Substitutions in a nanobody directed at a bacterial antitoxin

The target was a bacterial addiction module antitoxin.

Target sequence: MPYDLRVDRQVIKDVGHLDPKIFRQVVTRILELGQNPRPHDSEELKAYRDPKVPGRKGFRADQGEYRVLYTVDEARKVVIVFRVAHRHEVYRVT

Starting nanobody, numbered sequentially rather than by an antibody scheme: QVQLQESGGGLVQPGGSLRLSCAASGRTSGILISSWFRQAPGKEREFVAVASWIRDFTFYADSVQGRFTVSRDDAKNTVYLQMNSLKPEDTAVYYCAILAAGGPGNDYAYWGQGTQVTVSS

All structures and binding effects here were computed, not measured, and may be mistaken.

The first variant put isoleucine in place of Ser52 and tyrosine in place of Phe57, both in the binder's CDR2. Ser52 had rested against the target's Phe23, and Phe57 against Pro20 and Phe23. The computed result was weaker binding, so the starting design remained the running best. No reliable pose emerged, and neither substitution could be blamed individually.

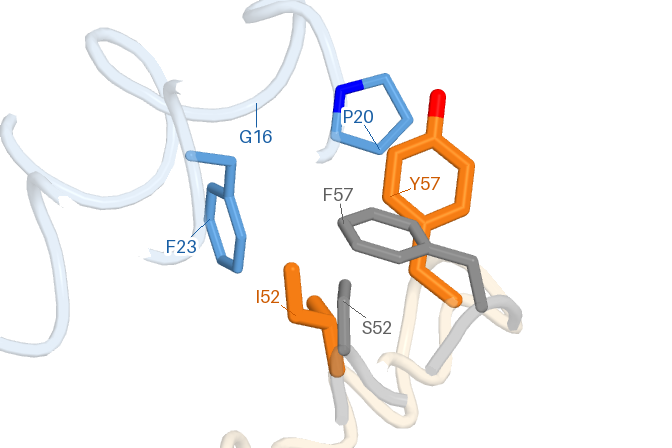
Ile52 and Tyr57 near the target's Gly16, Pro20 and Phe23, with old side chains gray, new ones orange and target residues blue. Each close-up shows one of several predicted models, with close polar atoms joined by dashes; a bond that most other predictions lack is treated as absent in the text.

Next came threonine in place of Ala109 in CDR3. The alanine had lain against the target's strand residue Leu5, sharing a backbone hydrogen bond with it. Predicted binding was judged worse, and the substitution was dropped. The model could not place this variant with confidence, but a branched side chain may have been too bulky where the two backbones met.

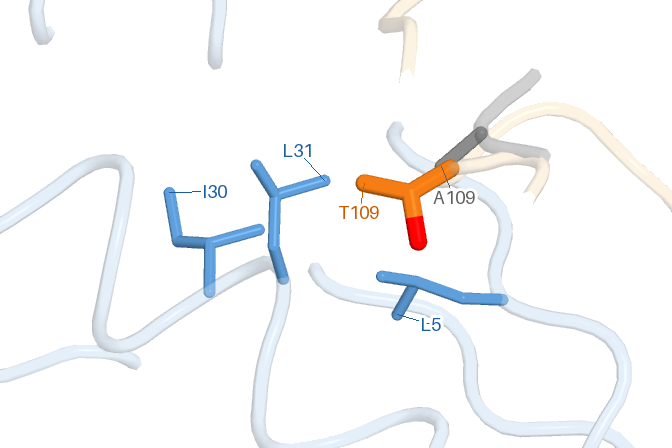
Threonine in place of Ala109, overlaid on the earlier pose, with the target's Leu5, Ile30 and Leu31.

Two CDR3 substitutions followed, isoleucine in place of Leu99 and glutamate in place of Asn106. Leu99 had only grazed the target's Val7, Ile12 and Leu31, and Asn106 its Val7 and Asp8. This variant far outperformed the running best in predicted binding, and both substitutions were carried forward. Ile99 kept the same faint contacts, Glu106 brushed the target's Arg6, Val7, Arg9 and Ile80, and the binder's Gly105 gained a backbone hydrogen bond with Arg9. A negative charge near two arginines may have helped, though the substitutions were never tested apart.

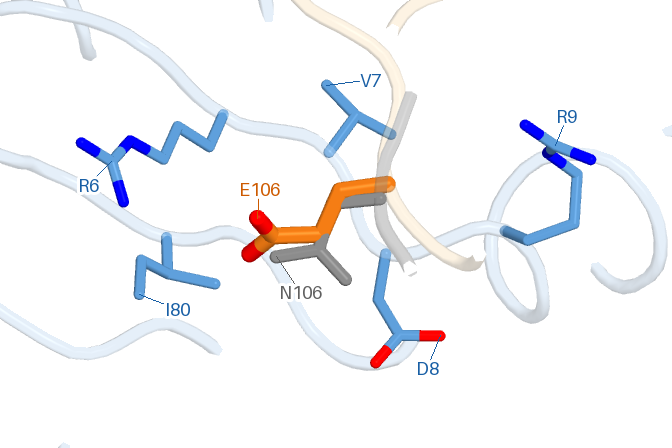
Glutamate in place of Asn106, with the target's Arg6, Val7, Asp8, Arg9 and Ile80.

With leucine in place of Phe57, whose ring had met the target's Pro20 and Phe23, modelled binding improved, and this variant became the running best. Leucine touched the same two residues. It evidently supplied enough hydrophobic surface for this patch, but the contacts did not explain the gain.

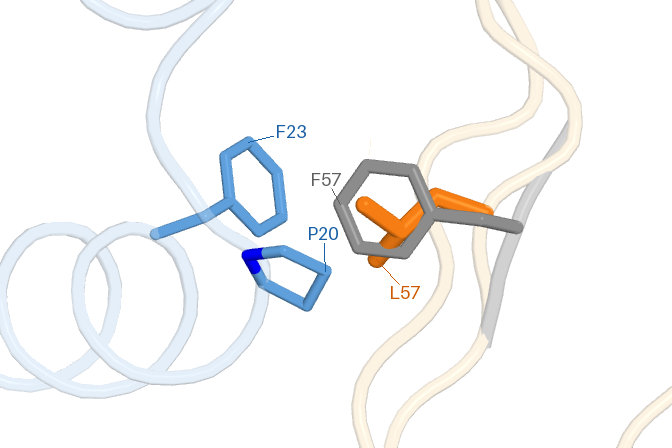
Leucine in place of Phe57, beside the target's Pro20 and Phe23.

Glutamate was then tried in place of Asp107, a CDR3 residue that had a backbone hydrogen bond with the target's Val7 and a salt bridge with its Arg9. Computed binding was essentially unaltered, so aspartate stayed. Glutamate preserved both bonds and reached the target's Ile12, suggesting that the two acids did much the same job.

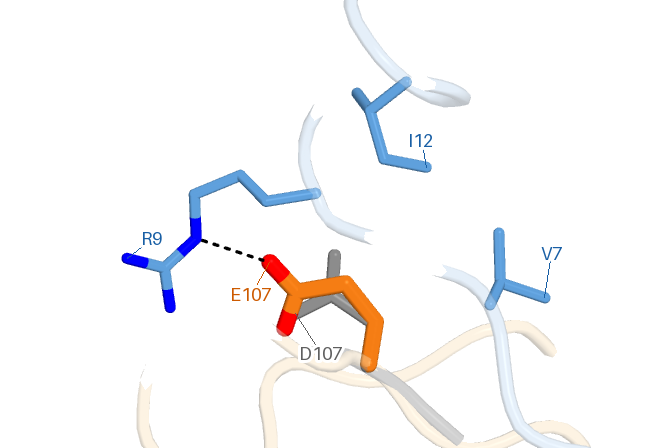
Glutamate in place of Asp107, with the target's Val7, Arg9 and Ile12.

Another variant combined valine in place of Ile33 in CDR1 with isoleucine in place of Arg55 in CDR2. Ile33 had sat against the target's Phe23 and Val27. Arg55 had touched its Gly16 and His17 and hydrogen-bonded to the backbone of Val15, Gly16 and Leu18. Predicted binding was judged far worse, and the pair was discarded. No dependable pose was found. Shortening a hydrophobic contact, removing a charged group, or both could have been responsible.

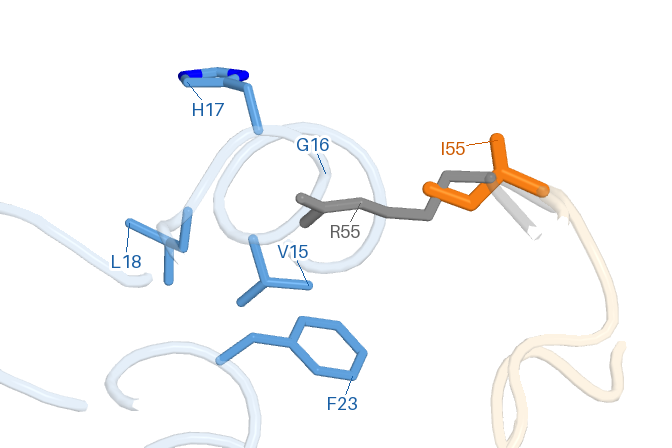
Isoleucine in place of Arg55, overlaid on the earlier pose, with the target's Val15, Gly16, His17, Leu18 and Phe23.

Back in CDR3, valine in place of Glu106 was paired with glutamine in place of Tyr108. The glutamate had lightly touched the target's Arg6, Val7 and Arg9, and the tyrosine had lain against Arg6. This binder fell far short of the running best in predicted binding and was set aside. Both new side chains contacted Arg6, but neither offered a negative charge or an aromatic ring, two natural partners for arginine. Either loss might have mattered.

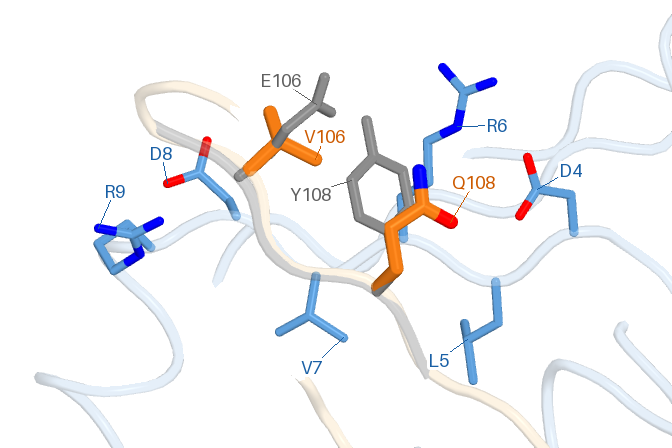
Val106 and Gln108 beside the target's Asp4, Leu5, Arg6, Val7, Asp8 and Arg9.

Lysine in place of Ile33 came together with aspartate in place of Gly105. The isoleucine had contacted the target's Phe23 and Val27, and the glycine had shared a backbone hydrogen bond with its Arg9. Modelled binding suffered greatly, and neither was kept. With no trustworthy pose, the cause remained open. A charge on a hydrophobic patch is usually costly, and replacing glycine can also restrict a loop's shape.

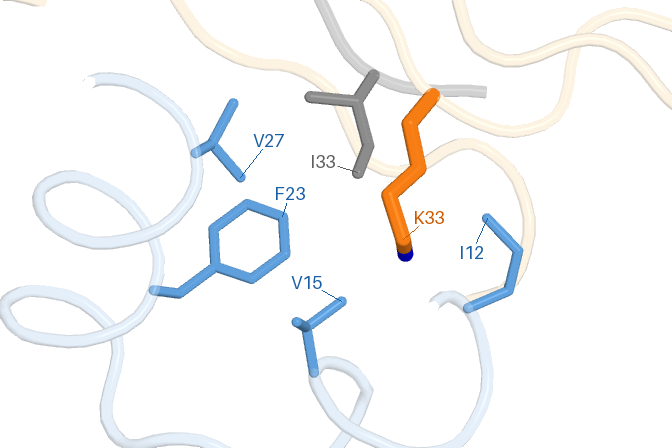
Lysine in place of Ile33, with the target's Ile12, Val15, Phe23 and Val27.

A single substitution put leucine in place of Tyr108, the binder's ring against the target's Arg6. The calculation gave much weaker binding, and tyrosine was retained. Leucine still touched Arg6, and the binder's Ile99 settled against the target's Leu31. However, the binder's Leu32 lost the target's Ile12, Asp107 no longer nestled against Arg9, and the framework's Arg45 lost a hydrogen bond to the target's Gln35. Tyrosine's flat ring probably suited arginine better and helped position the surrounding interface.

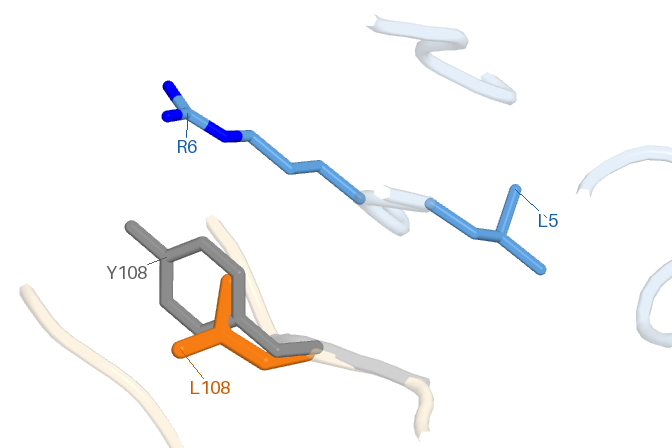
Leucine in place of Tyr108, beside the target's Leu5 and Arg6.

Leucine was also tried in place of Arg55, which had hydrogen-bonded to the target's backbone at Val15, Gly16 and Leu18, where a helix runs into a loop. Predicted binding was judged far worse, and arginine stayed. Leucine kept only a contact with Gly16. Backbone carbonyls at the end of a helix carry partial negative charge, so a hydrophobic side chain was probably a poor substitute for a positive one.

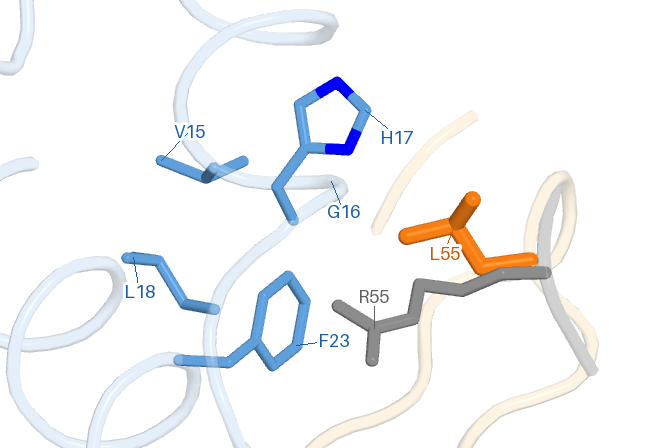
Leucine in place of Arg55, with the target's Val15, Gly16, His17, Leu18 and Phe23.

The next binder carried isoleucine in place of Asp107, the residue with a backbone bond to the target's Val7 and a salt bridge to its Arg9. It outperformed the running best in predicted binding and took its place. Isoleucine kept the backbone bond and pressed against Val7, Arg9 and Ile12. The binder's Ile99 closed on the target's Leu31, while Gly105 lost its bond to Arg9. Hydrophobic contact here seemed to be worth more than the salt bridge, perhaps because charged groups pay a price for shedding water.

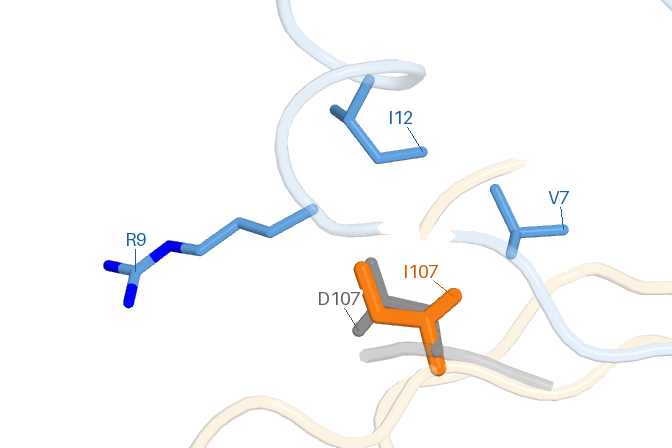
Isoleucine in place of Asp107, with the target's Val7, Arg9 and Ile12.

Phenylalanine in place of Leu57 was then combined with threonine in place of Ala101 in CDR3. Leu57 had touched the target's Pro20 and Phe23, whereas Ala101 had no lasting contact. Modelled binding was about unaffected, and the running best stood. Phenylalanine took over leucine's contacts and threonine made no stable ones, which may explain the tie. The binder's Arg55 lost its bond to the target's Val15.

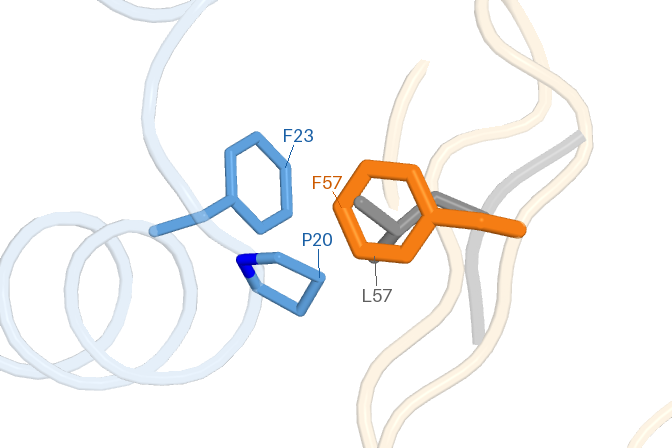
Phenylalanine in place of Leu57, beside the target's Pro20 and Phe23.

A related variant paired phenylalanine in place of Leu57, on the target's Pro20 and Phe23, with serine in place of Pro104, a CDR3 residue without persistent target contact. Computed binding was roughly unchanged, and neither was adopted. Phenylalanine covered the same patch, serine found no regular partner, and Arg55 again let go of the target's Val15. Proline's rigidity seemed dispensable here.

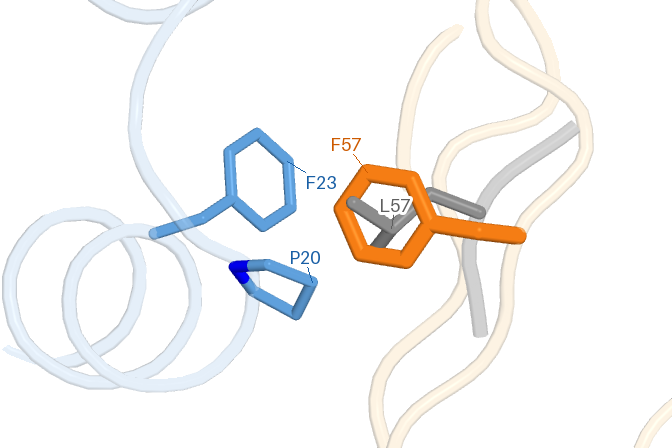
The target's Pro20 and Phe23, with phenylalanine in place of the binder's Leu57.

Tyrosine was next put in place of Val50, a CDR2 residue set against the target's helical Phe23 and Arg24. Predicted binding was judged far worse, so valine remained. Tyrosine additionally reached the target's Val27, and the binder's Arg55 now touched Phe23. But Arg55 lost its bonds to Val15 and Gly16, and the binder's Leu32 lost the target's Ile12. The large ring probably displaced its neighbors, costing more than its extra contact earned.

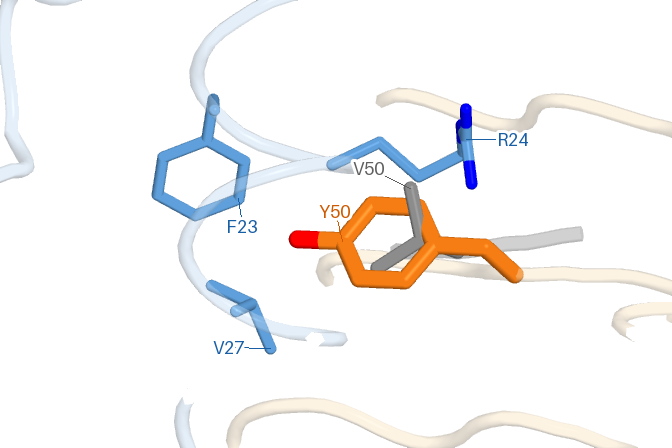
Tyrosine in place of Val50, with the target's Phe23, Arg24 and Val27.

Phenylalanine in place of Leu57, which had contacted the target's Pro20 and Phe23, was then tested alone. It roughly matched the running best in predicted binding, and leucine was kept. The ring made the same contacts, and Arg55's bond to the target's Val15 disappeared, tying that loss to this substitution. Leucine's earlier advantage was therefore not reproduced, perhaps because the rest of the binder had changed.

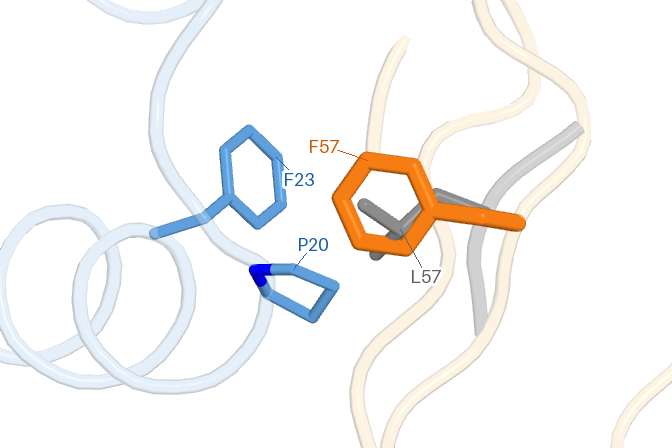
Phenylalanine in place of Leu57, next to the target's Pro20 and Phe23.

With valine in place of Phe59, a CDR2 residue that had spanned the target's Pro20, Lys21 and Arg24, modelled binding was little affected. Phenylalanine stayed. Valine held Pro20 and Arg24 but fell short of Lys21, suggesting that this contact contributed little.

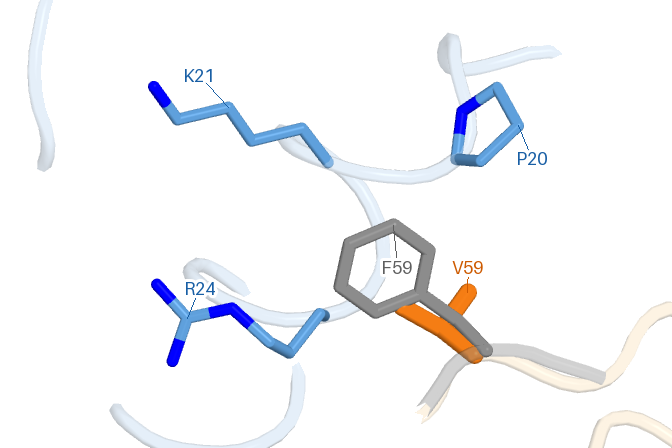
Valine in place of Phe59, with the target's Pro20, Lys21 and Arg24.

Threonine in place of Ala101, which had no sustained target contact, was also tried by itself. Computed binding was about the same, and alanine remained. Threonine likewise stayed clear of the target, so it presumably had little to influence.

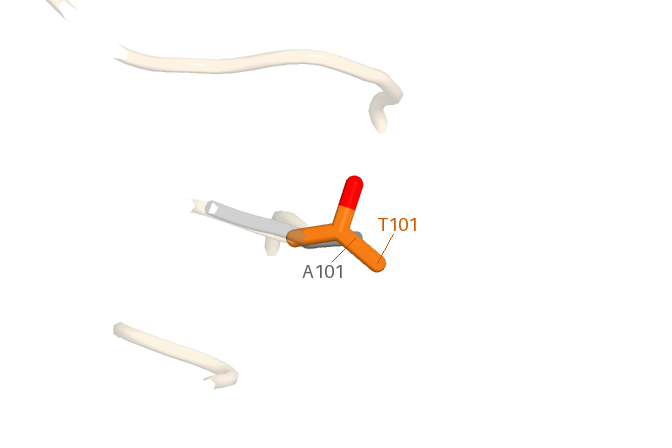
Threonine in place of Ala101, with no target residue near enough to draw.

Another variant had methionine in place of Phe59, the binder's ring on the target's Pro20, Lys21 and Arg24. Its predicted binding was judged about equivalent, and it was not carried forward. Methionine retained all those contacts. Together with the valine result, this suggested that the site did not need an aromatic side chain.

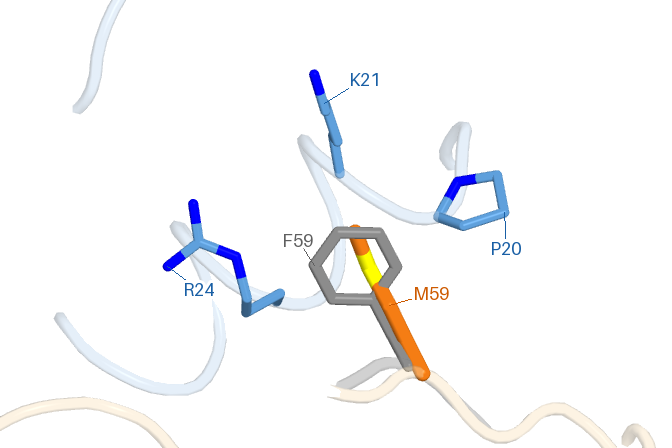
Methionine in place of Phe59, with the target's Pro20, Lys21 and Arg24.

Lysine was put in place of Arg55, which had touched the target's Gly16 and hydrogen-bonded to the backbone of Val15, Gly16 and Leu18. This binder roughly matched the running best in predicted binding, and arginine was kept. Lysine showed only the Gly16 contact, just as leucine had, yet without leucine's penalty. Positive charge therefore probably mattered more than those particular hydrogen bonds.

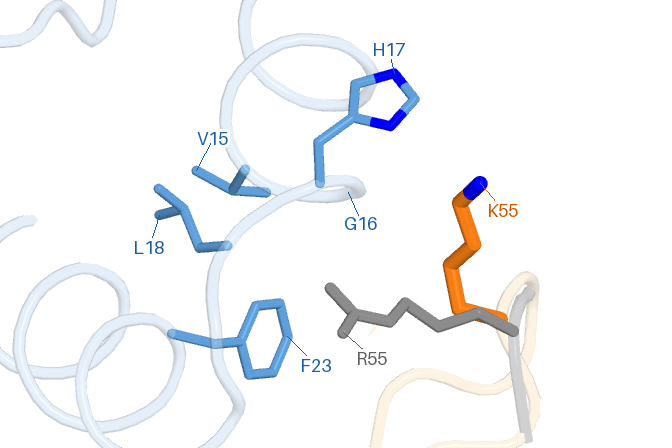
Lysine in place of Arg55, with the target's Val15, Gly16, His17, Leu18 and Phe23.

The best design overall carried leucine in place of Phe57, isoleucine in place of Leu99, glutamate in place of Asn106 and isoleucine in place of Asp107. It was predicted to bind far better than the starting nanobody, through a confidently modelled interface.

Final sequence: QVQLQESGGGLVQPGGSLRLSCAASGRTSGILISSWFRQAPGKEREFVAVASWIRDLTFYADSVQGRFTVSRDDAKNTVYLQMNSLKPEDTAVYYCAIIAAGGPGEIYAYWGQGTQVTVSS

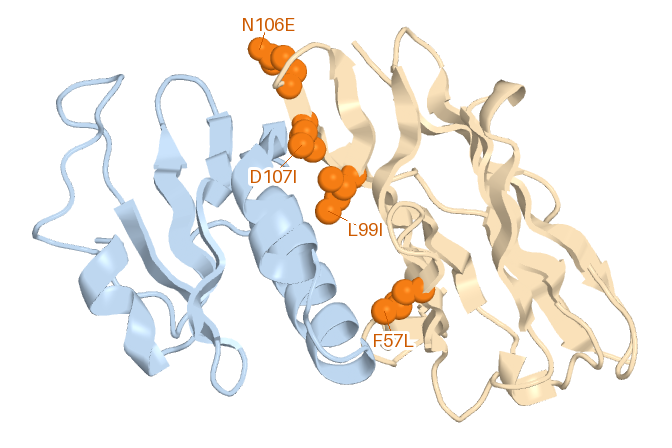
The final complex, with the target pale blue, the binder pale orange and side chains that differ from the start as orange spheres.

Along the target's strand, the predictions favored backbone pairing of binder positions 107 and 109 with Val7 and Leu5. They preferred hydrophobic isoleucine to an acid at 107, tyrosine at 108 against the target's Arg6, and small alanine at 109. Ile99 and Glu106 were favored as a pair.

On the target's helices, the modelled interface rested on the binder's Leu32 against Ile12, Ile33 against Phe23 and Val27, and compact Val50 against Phe23 and Arg24. Binder position 55 favored a positive side chain near the target's Gly16. Position 57 accepted leucine or phenylalanine, and 59 accepted phenylalanine, methionine or valine. The binder's Phe37, Arg45, Phe47, Ala97 and Trp111 covered the target's Arg24, Thr28, Leu31 and Gln35, but were never varied.

The predictions argued against extra bulk at binder positions 50 and 109, a hydrophobic residue at 55, and removing the ring at 108. Substitutions at 33, 52 and 105 appeared only in pairs predicted to bind worse, so they called for caution without being individually ruled out.